An acidic protein surface with a hydrophobic patch poses a double problem: a binder must cover the nonpolar side chains while leaving the neighbouring carboxylates either in water or paired with polar partners. The acyl carrier protein of Diaphorina citri presents such a site, and the binder here is a nanobody. Nothing below is measured; structures and outcomes alike are computed.

Target sequence: ADEAPPGKPTFNEVTQRVLKVVKAYDKVTADKLTTESHFINDLGLDSLDHVEVIMAMEDEFGFEIPDRDAEKLLHVKDVIRYIADREDVYE

Starting nanobody: QVQLVESGGGLVQAGGSLRLSCAASGRTSNIYAVGWFRQAPGKERDIVAAIFWKTGRTYYADSVKGRFTISRDNAKNTVYLQMNSLKPEDTAVYYCNARSYEPGTDRRESSWGQGTQVTVSS

Folding the sequences together gives this model.
């Protein structure tokens, strides 16, 4: 069976929650933030900022993101896709 | 303002160990993360390890995983970096960096210590 449990977030809900977490970081300018944004190149985060953002995602969604996976999550959309895949949620 | 004082650096032979300390004082109640960074001569200052206050979660750069351990003293404003199996490549000035929120805002600020020299001889 491939049915989603009741109460599973939609892809849009995952997207909005990810954007909310990123917006909370004070270096992020709302005008520069899109799902296509690169954390470092577009949003100006340094390496500790990126680590912090990934850990904030873990807190928001309630699961751990291993370092080997986190290293690959360089755009906002990478995070959204990762979480959606983990939650078994699709567009 | 947060003041940070690093200590514990020194000269050690390859394969040896050192324990660095970062003592925070001043306005410490809003600290939410502490990181250890290092800078070798002619190089950029690179993250080594970090610990986050709320969760206790830790981060390590690939080059130090399994050899270095970051920890904090219970309820004390001190963070440690235990460095084992040291290599000449670990030679650098090590800096402690505290991240905190400005009082009454959600703006973030960063404070650096003076640095402590670690020299690993072959």

Numbering is sequential along each chain and follows no antibody scheme. Target residues are labelled as such, and all others belong to the binder.

Target Leu48, Val51 and Met55 form the hydrophobic patch, covered at first by framework Phe37 and Ile47 and by Phe52, Arg57 and Tyr59 of CDR2. Around it, Arg99 of CDR3 pairs with target Asp46 and Asp49, and Arg57 with target Glu58. Each mutant is made from, and compared with, the best design so far, called the incumbent.

## Mutant 1: positions 58, 59 and 108

The substitutions are Thr58 to Ser, Tyr59 to Asn and, in CDR3, Arg108 to Asp. Thr58 grazes target Met55, while Tyr59 and Arg108 rest against target Val51 and Tyr25, respectively. Predicted affinity is about the same, and the starting design stays. The nanobody docks differently, with Asp108 paired to target Arg81, so this says little about the original contacts.

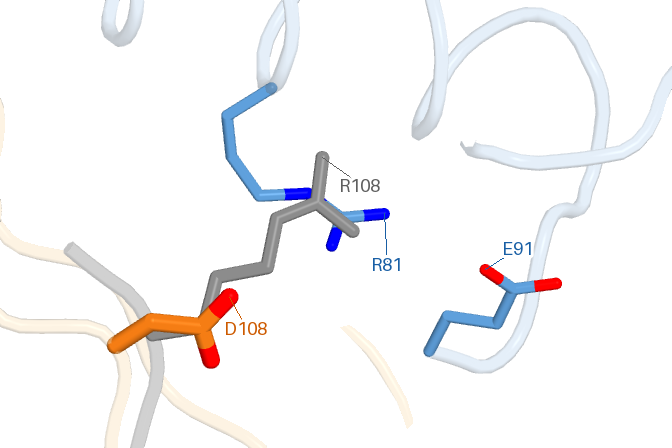
Arg108 to Asp near target Arg81 and Glu91, with the old side chain gray, the new one orange and target residues blue. Throughout, dashed lines are the polar contacts of just the one model drawn; the text counts only contacts that most of the models share.

## Mutant 2: position 99

Arg99 to Tyr replaces a side chain that forms salt bridges with target Asp46 and Asp49 and lies against target Leu48. The change is expected to reduce affinity. No reliable binding geometry emerges, perhaps because a large neutral ring fits poorly beside the aspartates.

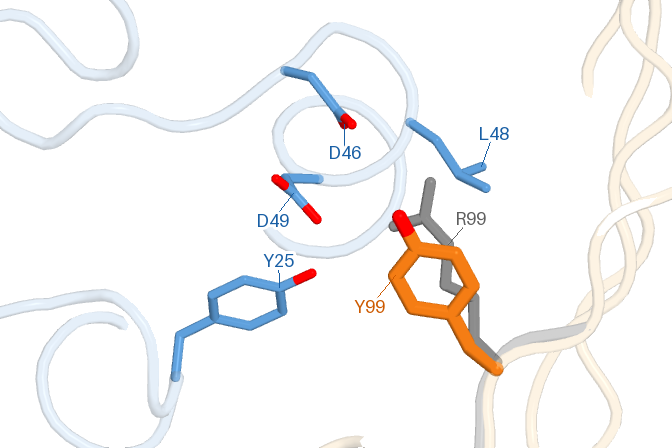
Arg99 to Tyr, with target Tyr25, Asp46, Leu48 and Asp49.

## Mutant 3: position 102

Glu102 to Ile alters a CDR3 residue with no lasting target contact. By the model, binding is about as likely as before, and the substitution is not kept. Isoleucine finds no partner either, which probably explains the indifference, although Ile47 now reaches target Val51.

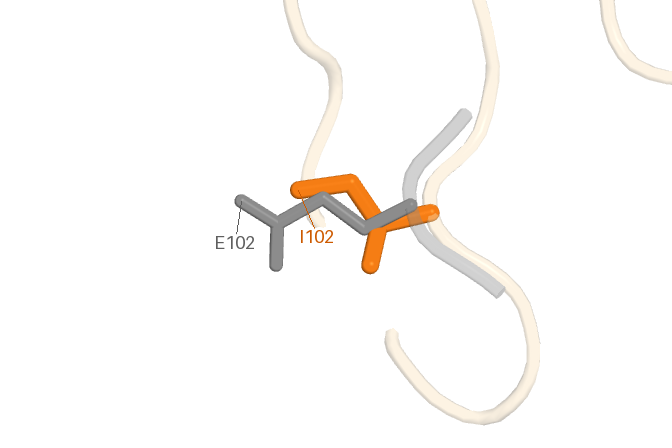
Glu102 to Ile, with no target residue close enough to draw.

## Mutant 4: position 99

Arg99 to Trp puts an indole in place of the charge that pairs with target Asp46 and Asp49. This mutant is less likely to bind, by the model, and cannot be placed with confidence. As with tyrosine, bulk may be the difficulty.

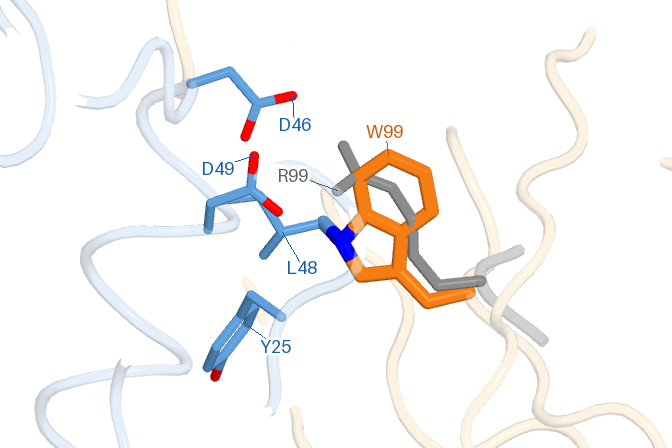
Arg99 to Trp, with target Tyr25, Asp46, Leu48 and Asp49.

## Mutant 5: position 99

Arg99 to His offers an imidazole to the same two target aspartates. It is expected to enhance affinity, and the mutant becomes the incumbent. His99 hydrogen-bonds to both and still touches target Leu48, while Phe37 moves from target Leu48 to target Ser47. A compact polar ring apparently suits this spot better than a long cation or a larger aromatic.

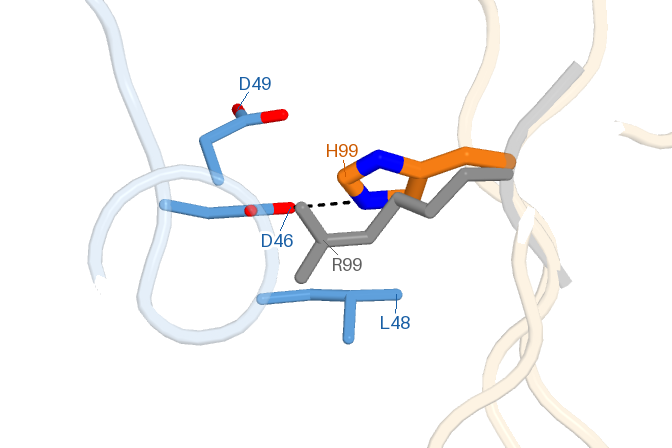
Arg99 to His, with target Asp46, Leu48 and Asp49.

## Mutant 6: position 33

Ala33 to Phe enlarges a CDR1 residue that only brushes target Leu48. The model finds binding far less likely and gives no dependable complex. Light contact need not mean spare room: a phenyl ring probably crowds the interface.

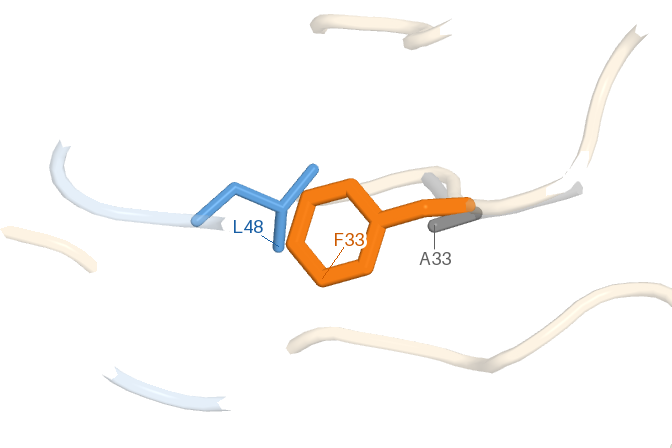
Ala33 to Phe, with target Leu48.

## Mutant 7: positions 57, 59 and 108

Arg57 to Glu, Tyr59 to Val and Arg108 to Gly come together. In the incumbent, Arg57 pairs with target Glu58 and Asp59, Tyr59 hydrogen-bonds to target Asp67, and Arg108 pairs with target Asp26. The set is expected to reduce affinity sharply, and its docking is uncertain. Removing two cations and adding an anion plausibly works against an acidic surface, though no single substitution can be blamed.

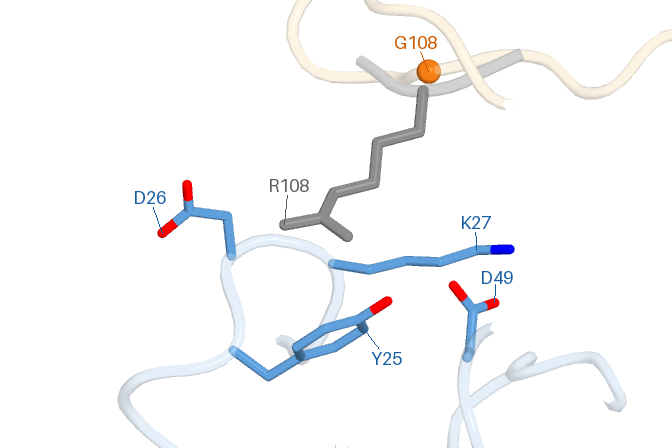
Arg108 to Gly, with target Tyr25, Asp26, Lys27 and Asp49.

## Mutant 8: positions 52, 57 and 101

This mutant combines Phe52 to Met, Arg57 to Tyr and Tyr101 to Lys. Phe52 covers the hydrophobic patch and target Glu52, Arg57 lies along target Met55, and Tyr101 of CDR3 skims target Asp26. Binding is far less likely, by the model, with no trustworthy arrangement. Losing the Arg57 salt bridges is one possible cause, but it is not isolated.

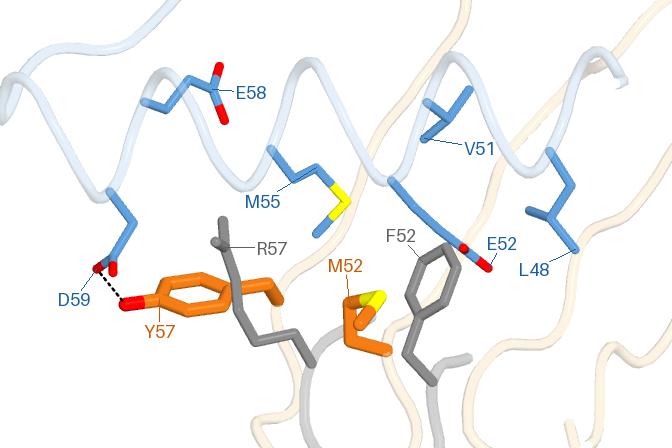
Phe52 to Met and Arg57 to Tyr, with target Leu48, Val51, Glu52, Met55, Glu58 and Asp59.

## Mutant 9: positions 52, 57 and 108

Phe52 to Gly, Arg57 to Phe and Arg108 to Leu replace the ring over the patch and the arginines paired with target Glu58, Asp59 and Asp26. A large reduction in affinity is expected, and the model settles on no clear placement. Mutants 7, 8 and 9 all lack Arg57, which suggests, without proving, that it matters.

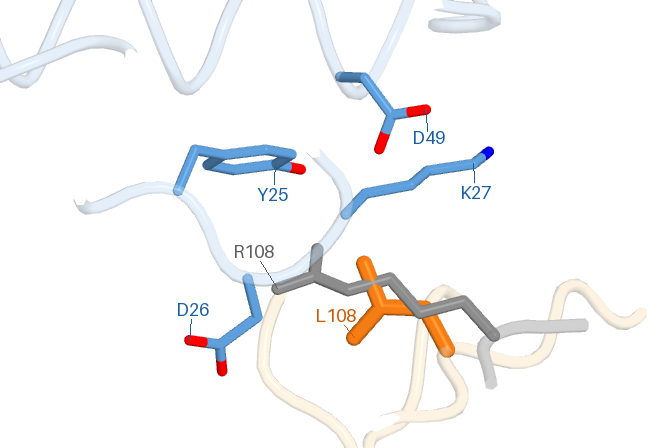
Arg108 to Leu, with target Tyr25, Asp26, Lys27 and Asp49.

## Mutant 10: position 52

Phe52 to Asn, made alone, removes the ring lying against target Leu48, Val51, Glu52 and Met55. The mutant is more likely to bind, by the model, and takes over as incumbent.

Asn52 itself hardly reaches target Met55. Elsewhere, Ala33 meets target Glu52, Phe37 regains target Leu48, Tyr59 hydrogen-bonds to target Glu71, and Asp62 is no longer near the like charge of target Asp67. The smaller residue may let the surrounding surface seat better. A side chain with many contacts can still be worth replacing.

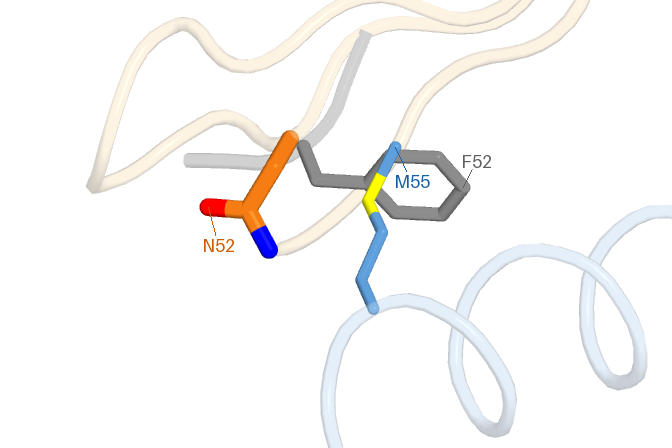
Phe52 to Asn, with target Met55.

## Mutant 11: position 99

His99 to Arg restores the original residue where histidine hydrogen-bonds to target Asp46 and Asp49. This is expected to reduce affinity greatly. Arginine contacts target Tyr25 and Glu52 instead of the aspartates, and contacts made by Ala33, Phe37 and Tyr59 are lost. Its length seems to unsettle the wider interface.

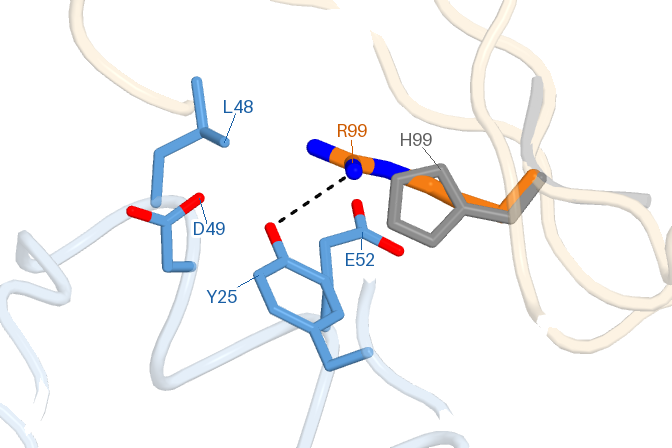
His99 to Arg, with target Tyr25, Leu48, Asp49 and Glu52.

## Mutant 12: position 106

Asp106 to Ser removes a CDR3 carboxylate in marginal contact with target Asp26. Expected affinity is essentially unchanged, so the incumbent stands. Ser106 has no steady partner and is probably too peripheral to matter. Asp62 also leaves the vicinity of target Glu71, without evident benefit.

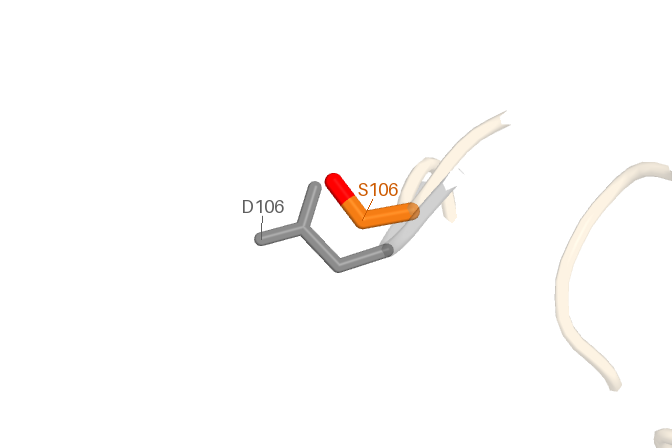
Asp106 to Ser, with no target residue near enough to show.

## Mutant 13: position 33

Ala33 to Val adds two methyl groups to a residue now nestled against target Leu48 and Glu52. By the model, binding becomes far less likely. Val33 touches target Met55 instead. Arg57 gains a hydrogen bond to the backbone of target Ile65, but Phe37 loses target Ser47 and Tyr59 loses target Glu71. Together with the phenylalanine result, this points to a tight size limit.

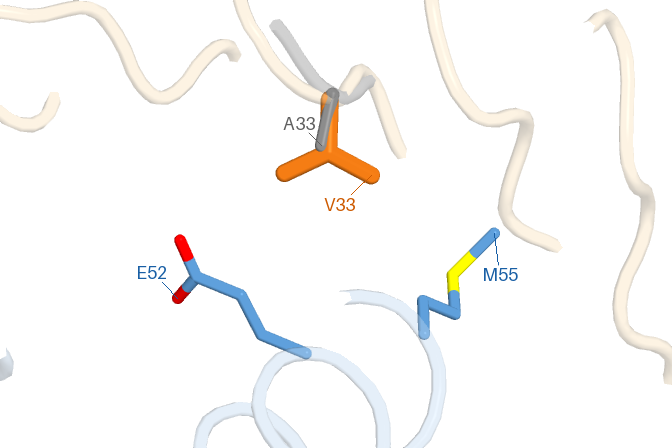
Ala33 to Val, with target Glu52 and Met55.

## Mutant 14: positions 33, 99 and 107

Ala33 to Val and His99 to Arg are joined by Arg107 to Ser. Ala33 and His99 both touch target Leu48, while Arg107 of CDR3 just grazes target Asp26. The combination is expected to reduce affinity markedly. Val33 keeps alanine's partners and Arg99 forms salt bridges with target Asp46 and Asp49, so, apart from Phe37 losing target Ser47, the contacts explain little. Each of these two substitutions is, however, unfavorable alone.

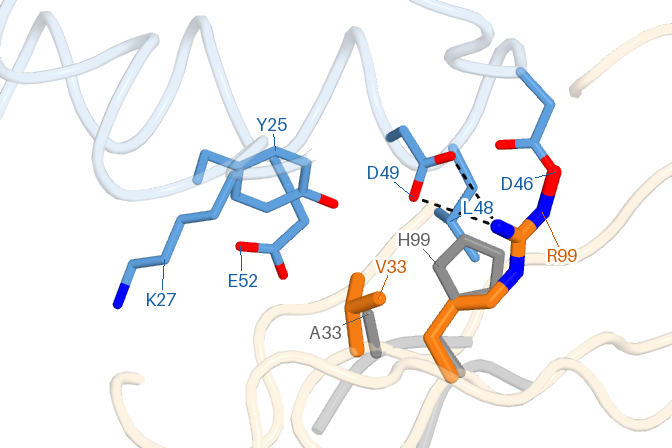
His99 to Arg and Ala33 to Val, with target Asp46, Leu48, Asp49 and Glu52.

## Mutant 15: positions 31, 33 and 99

Here Ile31 to Leu accompanies Ala33 to Val and His99 to Arg. Ile31 of CDR1 has no stable contact, whereas the other two sit against target Leu48. The model makes this mutant far less likely to bind. The nanobody shifts, Arg99 pairs with target Asp49 and Glu52, and Phe37 and Ile47 both lose target Ser47. Leu31 stays out of contact, so the valine and arginine are the likely causes.

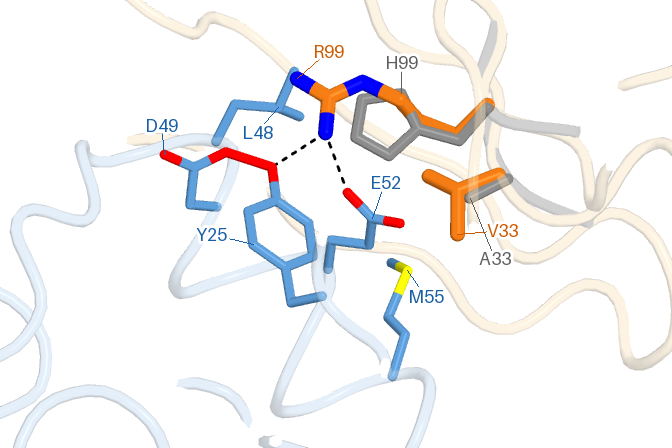
His99 to Arg and Ala33 to Val, with target Tyr25, Leu48, Asp49, Glu52 and Met55.

## Mutant 16: positions 32, 107 and 108

The substitutions are Tyr32 to Asn, Arg107 to Gly and Arg108 to Tyr. Tyr32 of CDR1 leans on target Glu52, Arg107 brushes target Asp26, and Arg108 pairs with that aspartate while touching target Tyr25. Together they are expected to enhance affinity, and all three pass into the incumbent.

Asn32 hydrogen-bonds to target Glu52, Tyr108 rests on target Lys27, and Gly107 has no steady partner. Arg57 also gains a hydrogen bond to the backbone of target Ile65. An amide donor plausibly suits the glutamate, but the credit cannot be divided.

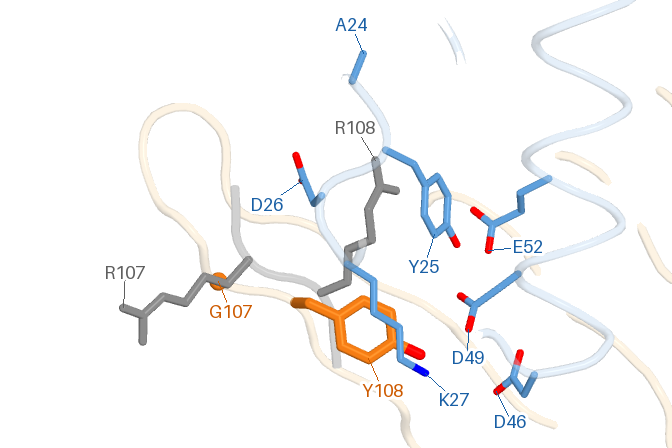
Arg108 to Tyr and Arg107 to Gly, with target residues including Tyr25, Asp26 and Lys27.

## Mutant 17: positions 32, 99 and 106

Asn32 to Tyr, His99 to Arg and Asp106 to Ser are combined. Asn32 hydrogen-bonds to target Glu52 and His99 to target Asp46, Asp49 and Glu52, while Asp106 has no regular contact. Binding is far less likely, by the model, and no convincing complex is found. Disruption of this hydrogen-bond network is a reasonable explanation.

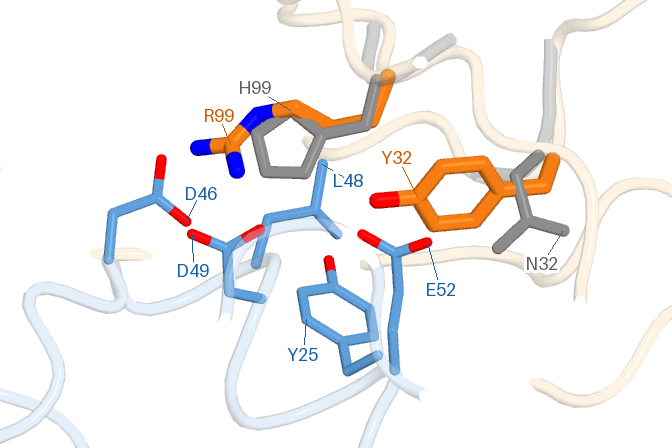
His99 to Arg and Asn32 to Tyr, with target Tyr25, Asp46, Leu48, Asp49 and Glu52.

## Mutant 18: position 99

His99 to Arg alone replaces the ring that links target Asp46, Asp49 and Glu52. It is expected to reduce affinity steeply, and the nanobody again has no well-defined position. This substitution could by itself account for the previous result, and fit appears to outweigh positive charge here.

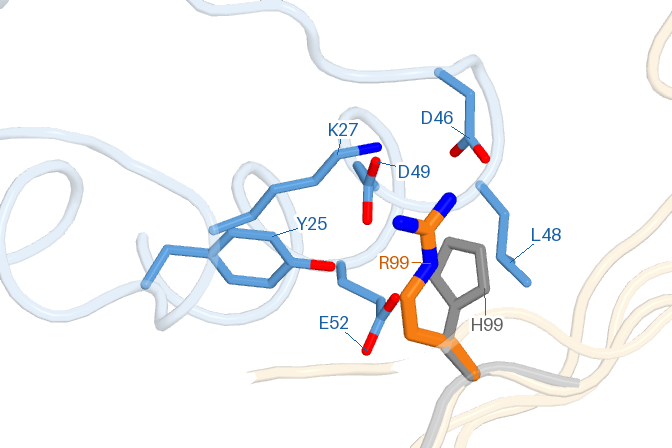
His99 to Arg, with target Tyr25, Lys27, Asp46, Leu48, Asp49 and Glu52.

## What the target wants

The best design is mutant 16, which carries Tyr32 to Asn, Phe52 to Asn, Arg99 to His, Arg107 to Gly and Arg108 to Tyr. By the model, it is far more likely to bind than the starting nanobody, although its interface is predicted with only moderate confidence.

Final sequence: QVQLVESGGGLVQAGGSLRLSCAASGRTSNINAVGWFRQAPGKERDIVAAINWKTGRTYYADSVKGRFTISRDNAKNTVYLQMNSLKPEDTAVYYCNAHSYEPGTDGYESSWGQGTQVTVSS

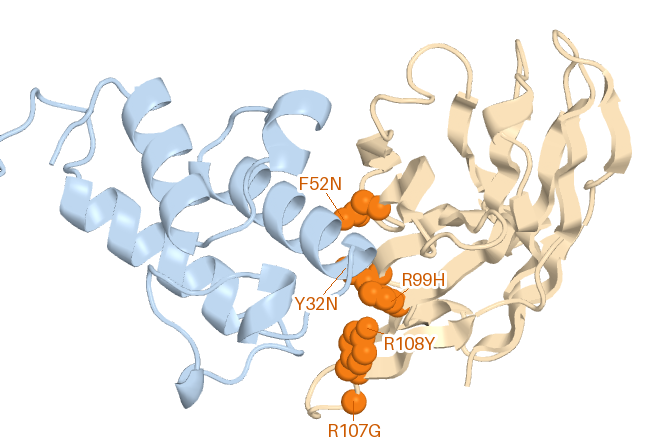
The whole final complex, with the target pale blue, the binder pale orange and side chains that differ from the start as orange spheres.

The predictions most clearly favor compact residues around target Leu48. Position 99 does best with histidine, which hydrogen-bonds to target Asp46, Asp49 and Glu52. Position 33 does best with alanine, and position 52 prefers asparagine to phenylalanine. Hydrophobic cover comes from Phe37 and Ile47, neither of them varied, and from Tyr59, which touches target Val51 and hydrogen-bonds to target Glu71.

Around this centre, the predictions favor polar partners for the target's acids. Arg57 pairs with target Glu58 and Asp67 and seems worth keeping, though it is never changed alone. Asn32 and Tyr101 hydrogen-bond to target Glu52, and framework Asp62 and Lys65 pair with target Arg68 and Asp67, respectively. Asn32, Gly107 and Tyr108 are supported only as a group, and the single substitutions at 102 and 106 make little difference.

The predictions disfavor added bulk at 33, arginine or large aromatics at 99, and combinations that remove Arg57. Although the site is acidic, the favored design has three fewer arginines than the start: in the model, a close fit and well-placed hydrogen bonds appear to count for more than overall positive charge.